An isoleucine with its backbone open to hydrogen bonding marked the binding site on the target, a phage protein from Cyanophyceae. It lay in a strand, near a helix and a largely nonpolar loop. The binder was a nanobody, numbered here sequentially along its chain. Every structure and every verdict on binding below came from computation, not experiment.

Target sequence: MKIQILTIEATLEKGTFKVVVLVGEKQHKFTMKVESVTVANREVQVTNGDDNFSEVFRFNQIGASDICKLVAKIYNNQVVELPADLGEFYLEKTKSALL

Starting nanobody: QVQLQESGGGLVQAGGSLTLSCAVSGLTFSFGIYGWFRQAPGKEREFVAAIRWSDGSTYYTDSVKGRFTISRDNAKNTVFLQMNSLKPEDTAVYYCAASGYVVPERIRRPSYYAYWGQGTQVTVSS

This is the structural model for those sequences.
Amino acid sequence: MKIQILTIEATLEKGTFKVVVLVGEKQHKFTMKVESVTVANREVQVTNGDDNFSEVFRFNQIGASDICKLVAKIYNNQVVELPADLGEFYLEKTKSALL
Amino acid sequence: QVQLQESGGGLVQAGGSLTLSCAVSGLTFSFGIYGWFRQAPGKEREFVAAIRWSDGSTYYTDSVKGRFTISRDNAKNTVFLQMNSLKPEDTAVYYCAASGYVVPERIRRPSYYAYWGQGTQVTVSS
């Protein structure tokens, strides 16, 4: 299945992003948020998706992780290149039957 | 293989008008934001205008407000810059730029954009 990250747009709420992904021929829109949380008395940066993101990527943890990493890069003032081919990238880096 | 190609530059008298175009190839989807930058001889590349694809929001540097209009053709993945009431100080090489991510407070920075055209010369004679 071909997956392509099309756009990531900041919103008025700090750390919140609108993300558009193409899965096959269908576009999916997500709201994703980067925030600091406390784990074992340490603050860590966590990126989470909305319910729709969780549903679409329920069985694609590598794809979900890659999208979260791109959102976090943008939050941390890094330049990213979009659109990005997740399905092609995923196929080149893993041959897992899990998907 | 994504390519941005500017066109429409040339020589024009002060007070005249030009329309610049930026065609995007190698991609079946639009970027999140498109910008126009310009660079005059001996100066740094500066922001001119940008358009956000998702909602059509436009941004302009102060010196071009009311004179320049950025617009888009959704069907052809093409962006335009209508330049009216041109002045000699508008003389520069104009560059089209694009980014898939949109952070409004950073769109005025050249380092924000990953994709650039090769530029088109605009010369305004007095």

In the starting model, the binder's CDR3 residues Gly100 and Val102 paired backbone to backbone with that isoleucine, target Ile8, and Val102 also paired with target Ala10. CDR1 lay against the target's Gln4, Leu6, Leu82 and Pro83. Each mutant was made from the working design, the best so far, and compared with it.

The first mutant combined P104Q and A114S in CDR3, and predicted affinity fell. Pro104 had only grazed target Ala10, and Ala114 had made no lasting contact. The mutant could not be placed reliably, perhaps because proline had helped shape the loop.

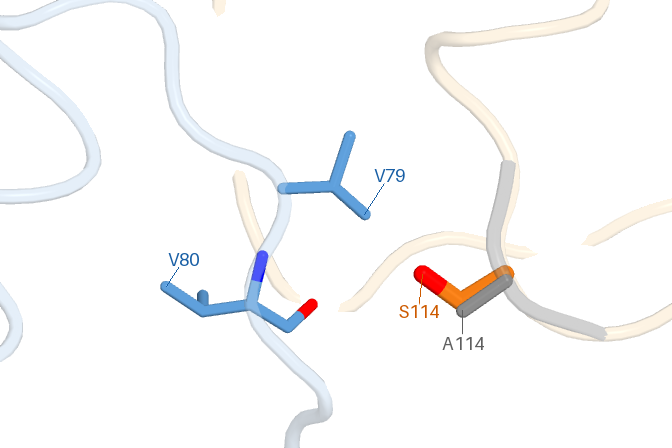
A114S on the earlier pose near target Val79 and Val80, with the old side chain gray, the new one orange and target residues blue. In every panel, a dashed line is a polar contact in that particular model; the discussion ignores those that don't recur across predictions.

With T28I in CDR1, predicted affinity rose sharply. Thr28 had made no steady contact, whereas isoleucine packed against target Leu6. Its neighbors rearranged: Phe29 left Leu6, and Phe31 moved from target Pro83 to Leu6, Thr7 and Val20. In CDR2, Ser54 lost its hydrogen bond to target Glu9. Better nonpolar burial probably outweighed that loss, and this mutant became the working design.

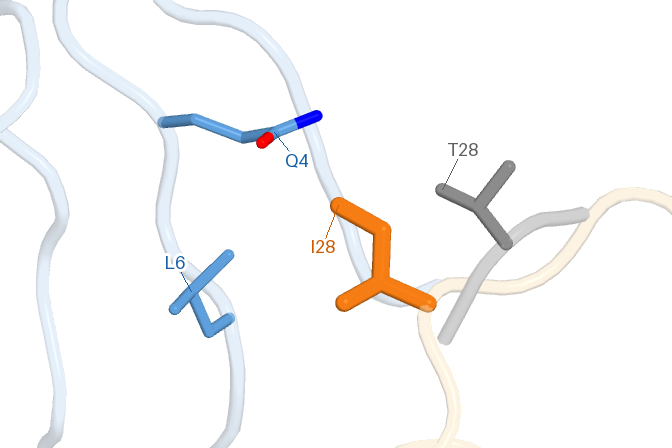
T28I beside target Gln4 and Leu6, with the old binder laid onto the new pose.

Pairing F31R in CDR1 with Y101V in CDR3 gave what was expected to be a much weaker binder. Phe31 had covered target Leu6, Thr7 and Val20, and Tyr101 had lain against target Ile8, Ile74, Val79 and Val80. With both rings gone, no credible pose emerged, though this mutant could not show which loss mattered.

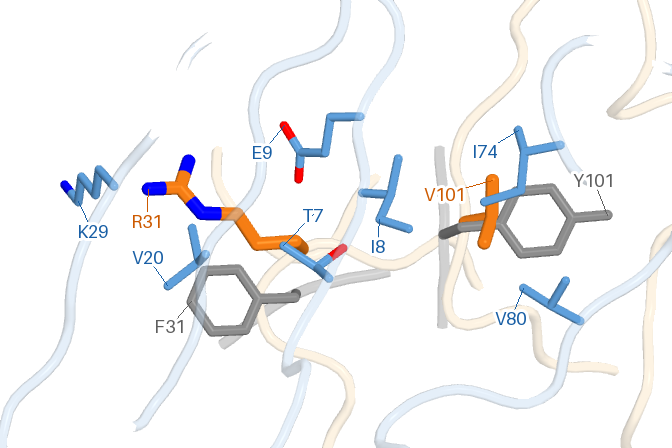
Y101V and F31R on the earlier pose, near target Thr7, Ile8, Val20 and Ile74.

Y101F, in CDR3, made binding far less likely, by the model. Phenylalanine kept the contacts with target Ile8, Ile74 and Val79 but lost Val80, while binder Tyr115 gained a hydrogen bond to the backbone of target Leu82. These small shifts did not explain so large a penalty for removing a hydroxyl.

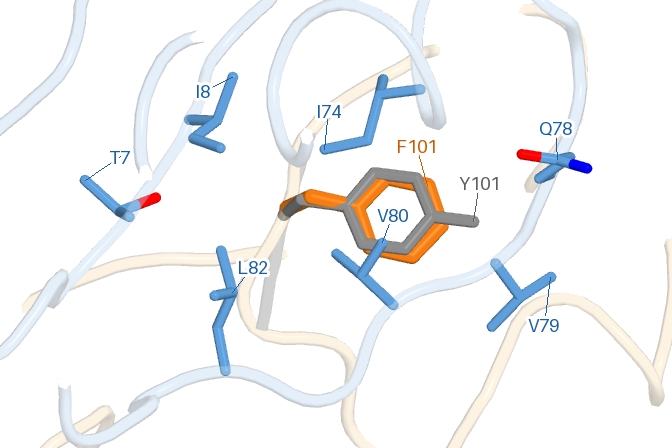
Y101F among target Ile8, Ile74, Val79 and Val80.

When F31R was tested alone, predicted affinity dropped steeply. A charged, flexible chain replaced the CDR1 ring on target Leu6, Thr7 and Val20, and no dependable pose was found. In this background, F31R was thus enough to account for the earlier double mutant's result.

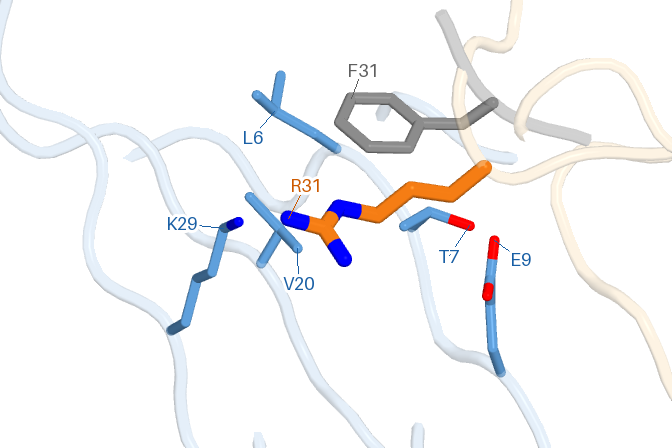
F31R on the earlier pose, near target Leu6, Thr7 and Val20.

The CDR3 mutant carrying G100T and V103M was expected to be a far weaker binder. Gly100 had hydrogen-bonded to target Thr7 through its backbone, and Val103 had rested on target Ala10. The model settled on no pose, possibly because larger side chains crowded the paired backbones.

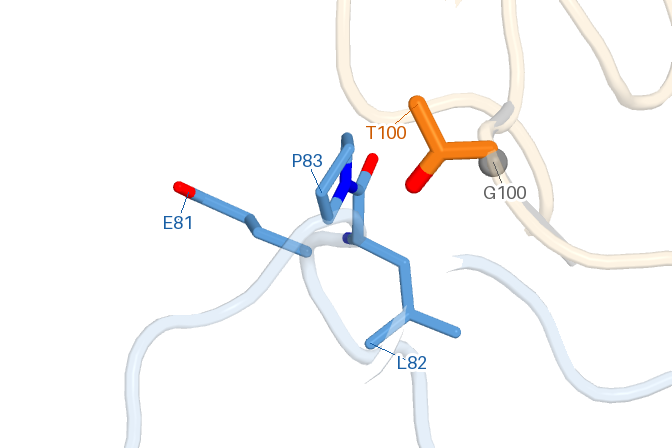
G100T on the earlier pose, near target Glu81, Leu82 and Pro83.

G100E and R106Y, also in CDR3, greatly lowered predicted affinity and left the pose uncertain. Glutamate put bulk and charge where glycine had approached target Thr7. Arg106 had hydrogen-bonded to target Asn77 and the backbone of Ile74 and Tyr75, a network that a rigid tyrosine would probably struggle to reproduce.

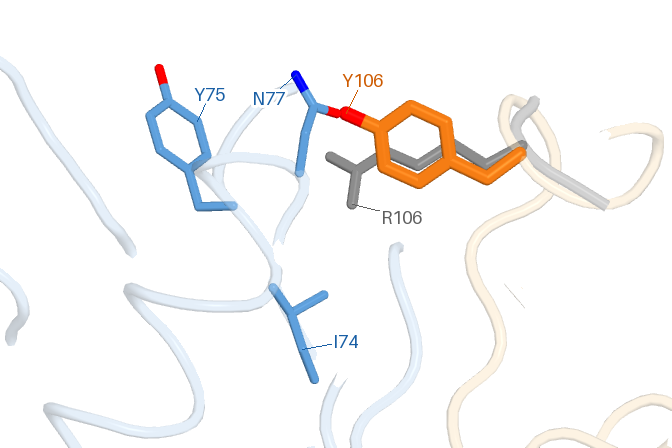
R106Y on the earlier pose, near target Ile74, Tyr75 and Asn77.

S30G in CDR1 left predicted affinity essentially unchanged. Neither serine nor glycine made steady contact with the target, and the working design kept Ser30.

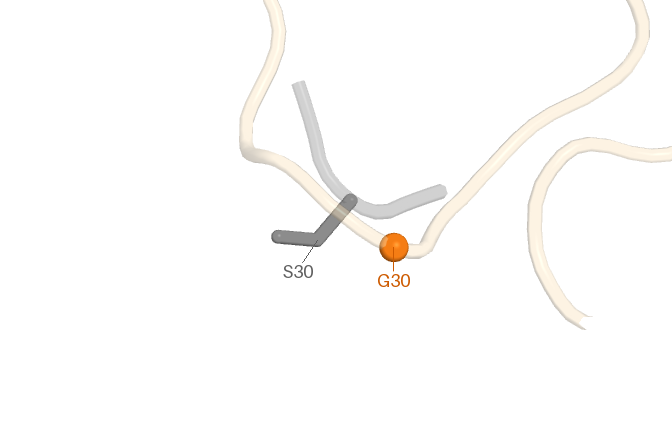
S30G, with no target residue close enough to be drawn.

Next came Y101V with S111I, both in CDR3, and predicted affinity rose. Valine kept target Ile74 and Val80, gave up Ile8 and Val79, and reached Leu82, suggesting that a compact branched side chain could fit this nonpolar patch. Ile111, like serine, only brushed target Val79. Elsewhere, binder Val2 and Phe29 gained target Pro83 and Phe31 traded target Leu6 for Lys29, while Gly100 lost its bond to target Thr7 and Val103 left target Ala10. Neither substitution could be credited alone, and both were carried forward.

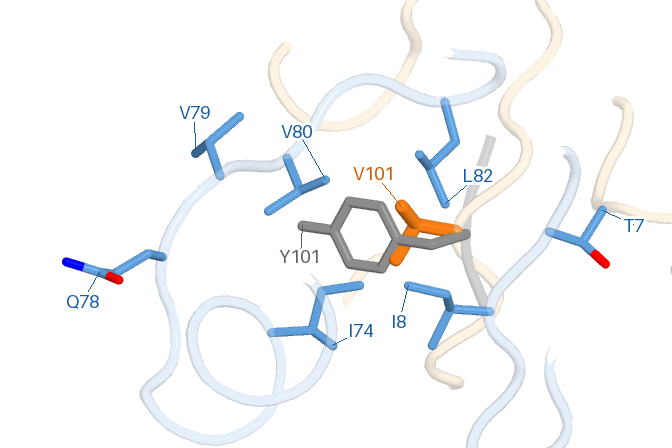
Y101V among target Ile8, Ile74, Val80 and Leu82.

A mutant with V102Y and R106F in CDR3 was much less likely to bind, by the model, and had no convincing pose. Val102 had paired with the backbone of target Ile8 and Ala10 while packing on Glu9, where a large ring might not fit. Phenylalanine's side chain could make none of Arg106's hydrogen bonds to target Ile74, Asn77 and Gln78.

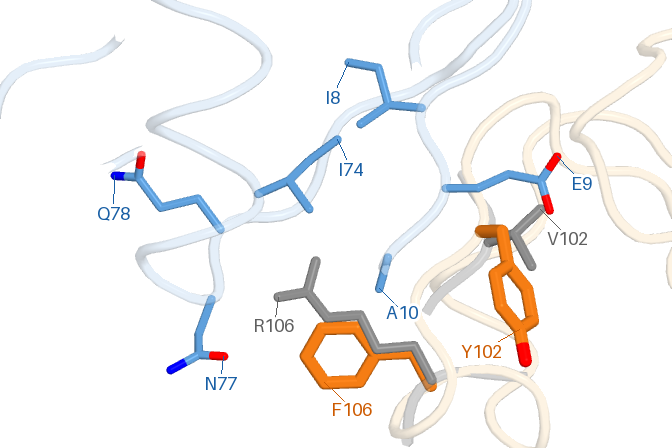
R106F and V102Y on the earlier pose, near target Ile8, Ala10, Ile74 and Asn77.

I111L and A114P in CDR3 together produced what was expected to be a stronger binder. Leu111 lost the faint contact with target Val79, and Pro114 packed on target Glu81 as alanine had. Binder Phe31 returned from target Lys29 to Leu6. Proline may have stiffened the loop in a useful shape, although its effect was not isolated. This became the working design.

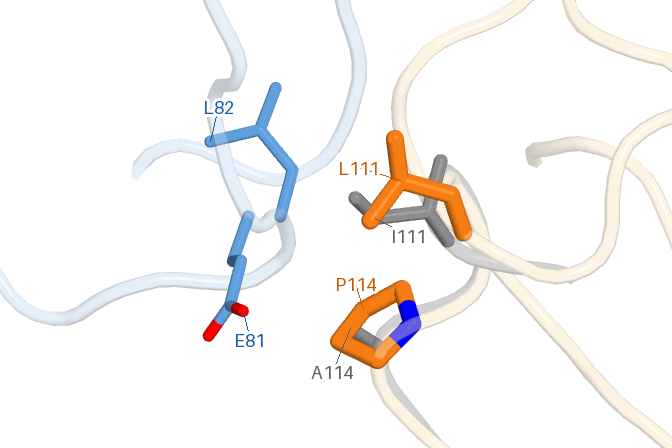
A114P and I111L, with target Glu81 and Leu82.

The substitutions L27R and F31M in CDR1, with G100V and Y115W in CDR3, sent predicted affinity far down. Leu27 had packed on target Gln4, Leu6 and Pro83, and Phe31 on target Leu6, Thr7 and Gln27. Gly100 had paired with the backbone of target Ile8 and Leu82, and Tyr115 had packed and hydrogen-bonded at target Pro83. No reliable pose remained, and any of these disturbances could have been responsible.

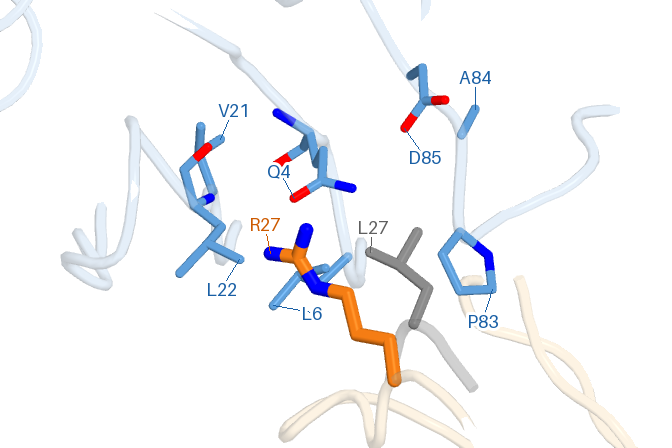
L27R on the earlier pose, near target Gln4, Leu6 and Pro83.

For R106N with Y115F, both in CDR3, the model judged binding far less likely and offered no firm pose. Asparagine was perhaps too short to replace arginine's bonds to the backbone of target Ile74 and Gln78. Phenylalanine lacked the hydroxyl that probably linked Tyr115 to the backbone of target Pro83.

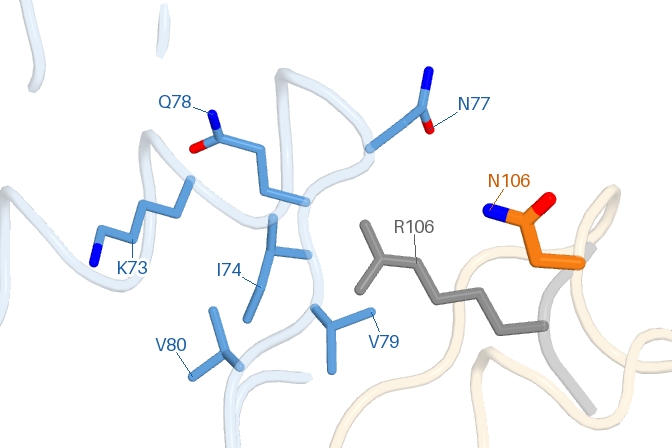
R106N near target Ile74, Asn77 and Gln78.

Another mutant joined L27I and G32Q in CDR1, S54A in CDR2 and G100D in CDR3, and predicted affinity fell heavily. Leu27 had packed around target Leu6, Gly32 had skimmed target Thr7 and Glu9, and Ser54 had regained its hydrogen bond to Glu9. The pose was unresolved. Aspartate in the tight space by target Ile8 and Leu82 was one plausible cause among several.

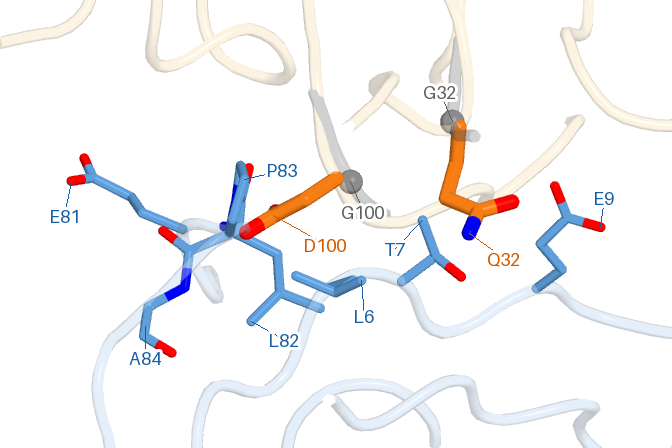
G100D and G32Q on the earlier pose, near target Thr7, Glu9, Glu81 and Leu82.

With R106I and Y112W in CDR3, the nanobody was expected to be a much weaker binder. Arg106 had held target Ile74 and Gln78, and Tyr112 had packed on target Val79, but neither replacement made steady contact. The pose shifted, and binder Leu27 and Phe31 lost target Pro83 and Leu6, respectively. Changes at one edge had apparently unsettled the other.

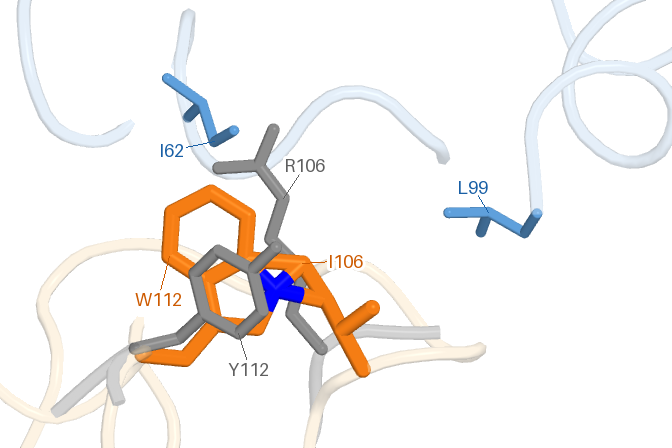
R106I and Y112W with target Ile62 and Leu99, the old binder laid onto the new pose.

Predicted affinity for the combination of I28T in CDR1 with R106K, I107P and P114N in CDR3 fell a long way, and no pose was trustworthy. Threonine undid the earlier favorable substitution at a position now touching target Leu6 and Pro83. Lysine kept arginine's charge near target Ile74 but not its hydrogen-bonding geometry. Ile107 had made no steady contact and Pro114 had rested on target Glu81, yet moving a proline could have reshaped the loop.

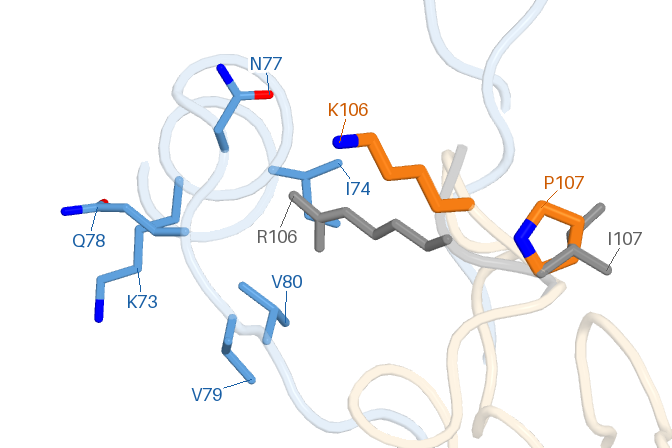
R106K and I107P on the earlier pose, near target Ile74, Asn77 and Gln78.

R52D in CDR2, together with V101M, V102K and E105S in CDR3, made binding much less likely, by the model. Arg52 and Glu105 had only lightly touched target Glu9 and Asn77, respectively. The valines had been central, Val101 on target Ile74, Val80 and Leu82, and Val102 along Ile8 to Ala10. Losing their strand-favoring shape, or placing aspartate near Glu9, might explain the absence of a clear pose.

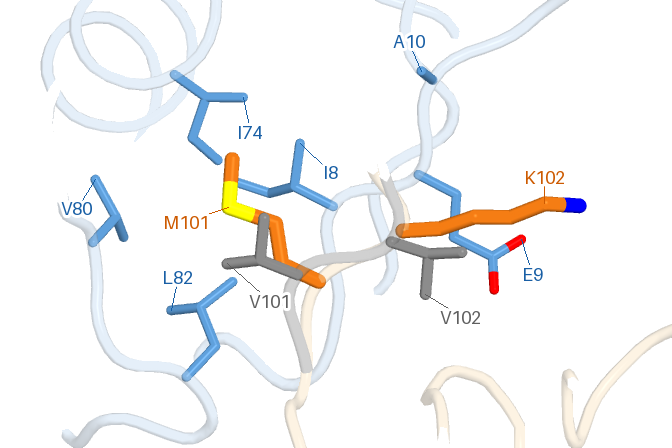
V101M and V102K on the earlier pose, near target Ile8, Ala10, Ile74 and Leu82.

When S30G and F31R in CDR1 were combined with R106Q and L111I in CDR3, predicted affinity rose. Gly30 stayed clear of the target. Arg31 kept phenylalanine's packing on target Leu6 and Thr7 and hydrogen-bonded to target Gln27, so its earlier penalty seemed to depend on the surrounding sequence. Gln106 exchanged arginine's contacts with target Ile74 and Gln78 for a hydrogen bond to Asn77. Ile111 packed on target Val79, which leucine had not. Binder Tyr112 also gained a bond to the backbone of target Asn77, and Tyr115 packed on target Leu82. The gain belonged to the set, and all four substitutions were kept.

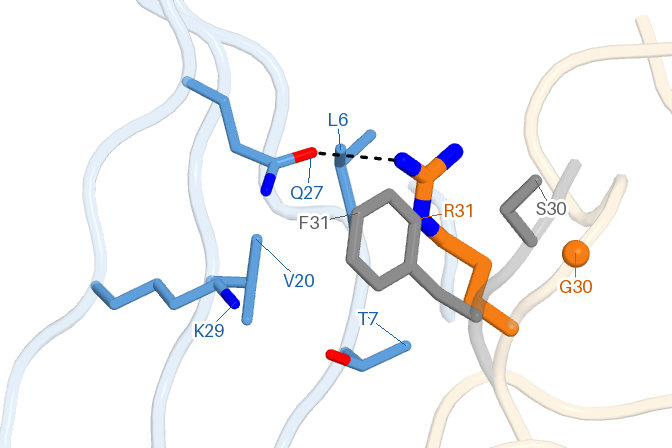
F31R and S30G near target Leu6, Thr7 and Gln27.

This mutant was the best overall, with a confidently modelled interface and a predicted affinity far above that of the start. It carried T28I, S30G, F31R, Y101V, R106Q, S111I and A114P.

Final nanobody: QVQLQESGGGLVQAGGSLTLSCAVSGLIFGRGIYGWFRQAPGKEREFVAAIRWSDGSTYYTDSVKGRFTISRDNAKNTVFLQMNSLKPEDTAVYYCAASGVVVPEQIRRPIYYPYWGQGTQVTVSS

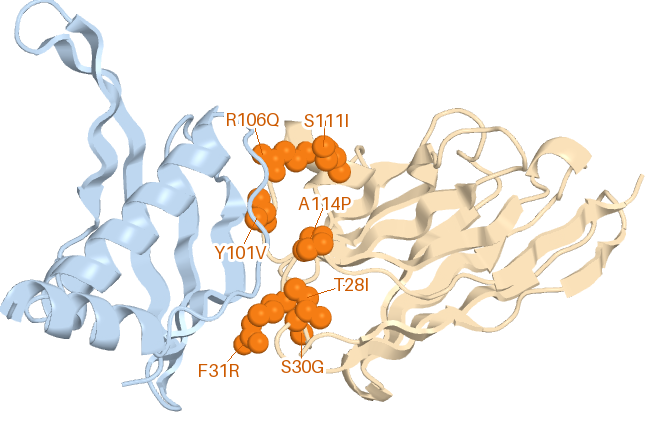
The final complex, with the target pale blue, the binder pale orange and side chains that differ from the start as orange spheres.

The predictions favored a binder whose CDR3 paired with the target backbone at Ile8, Ala10 and Leu82, using glycine at position 100 and valine at 102. Around this they favored nonpolar packing: binder Val101 on target Ile74, Val80 and Leu82, Ile111 on target Val79, Pro114 on target Glu81, and Leu27 and Ile28 in the region of target Leu6 and Pro83. Binder Tyr112 and Tyr115 supplied both packing and hydrogen bonds to the target loop. Position 106 suited a long hydrogen-bond donor near target Asn77, arginine or, in the final combination, glutamine. Position 31 suited phenylalanine on target Leu6 and Thr7, with arginine favored only in that same combination.

The predictions argued against phenylalanine at binder position 101. They also disfavored any side chain at 100, bulk or charge at 102, and aromatic or aliphatic residues at 106, although these were only tested alongside other substitutions.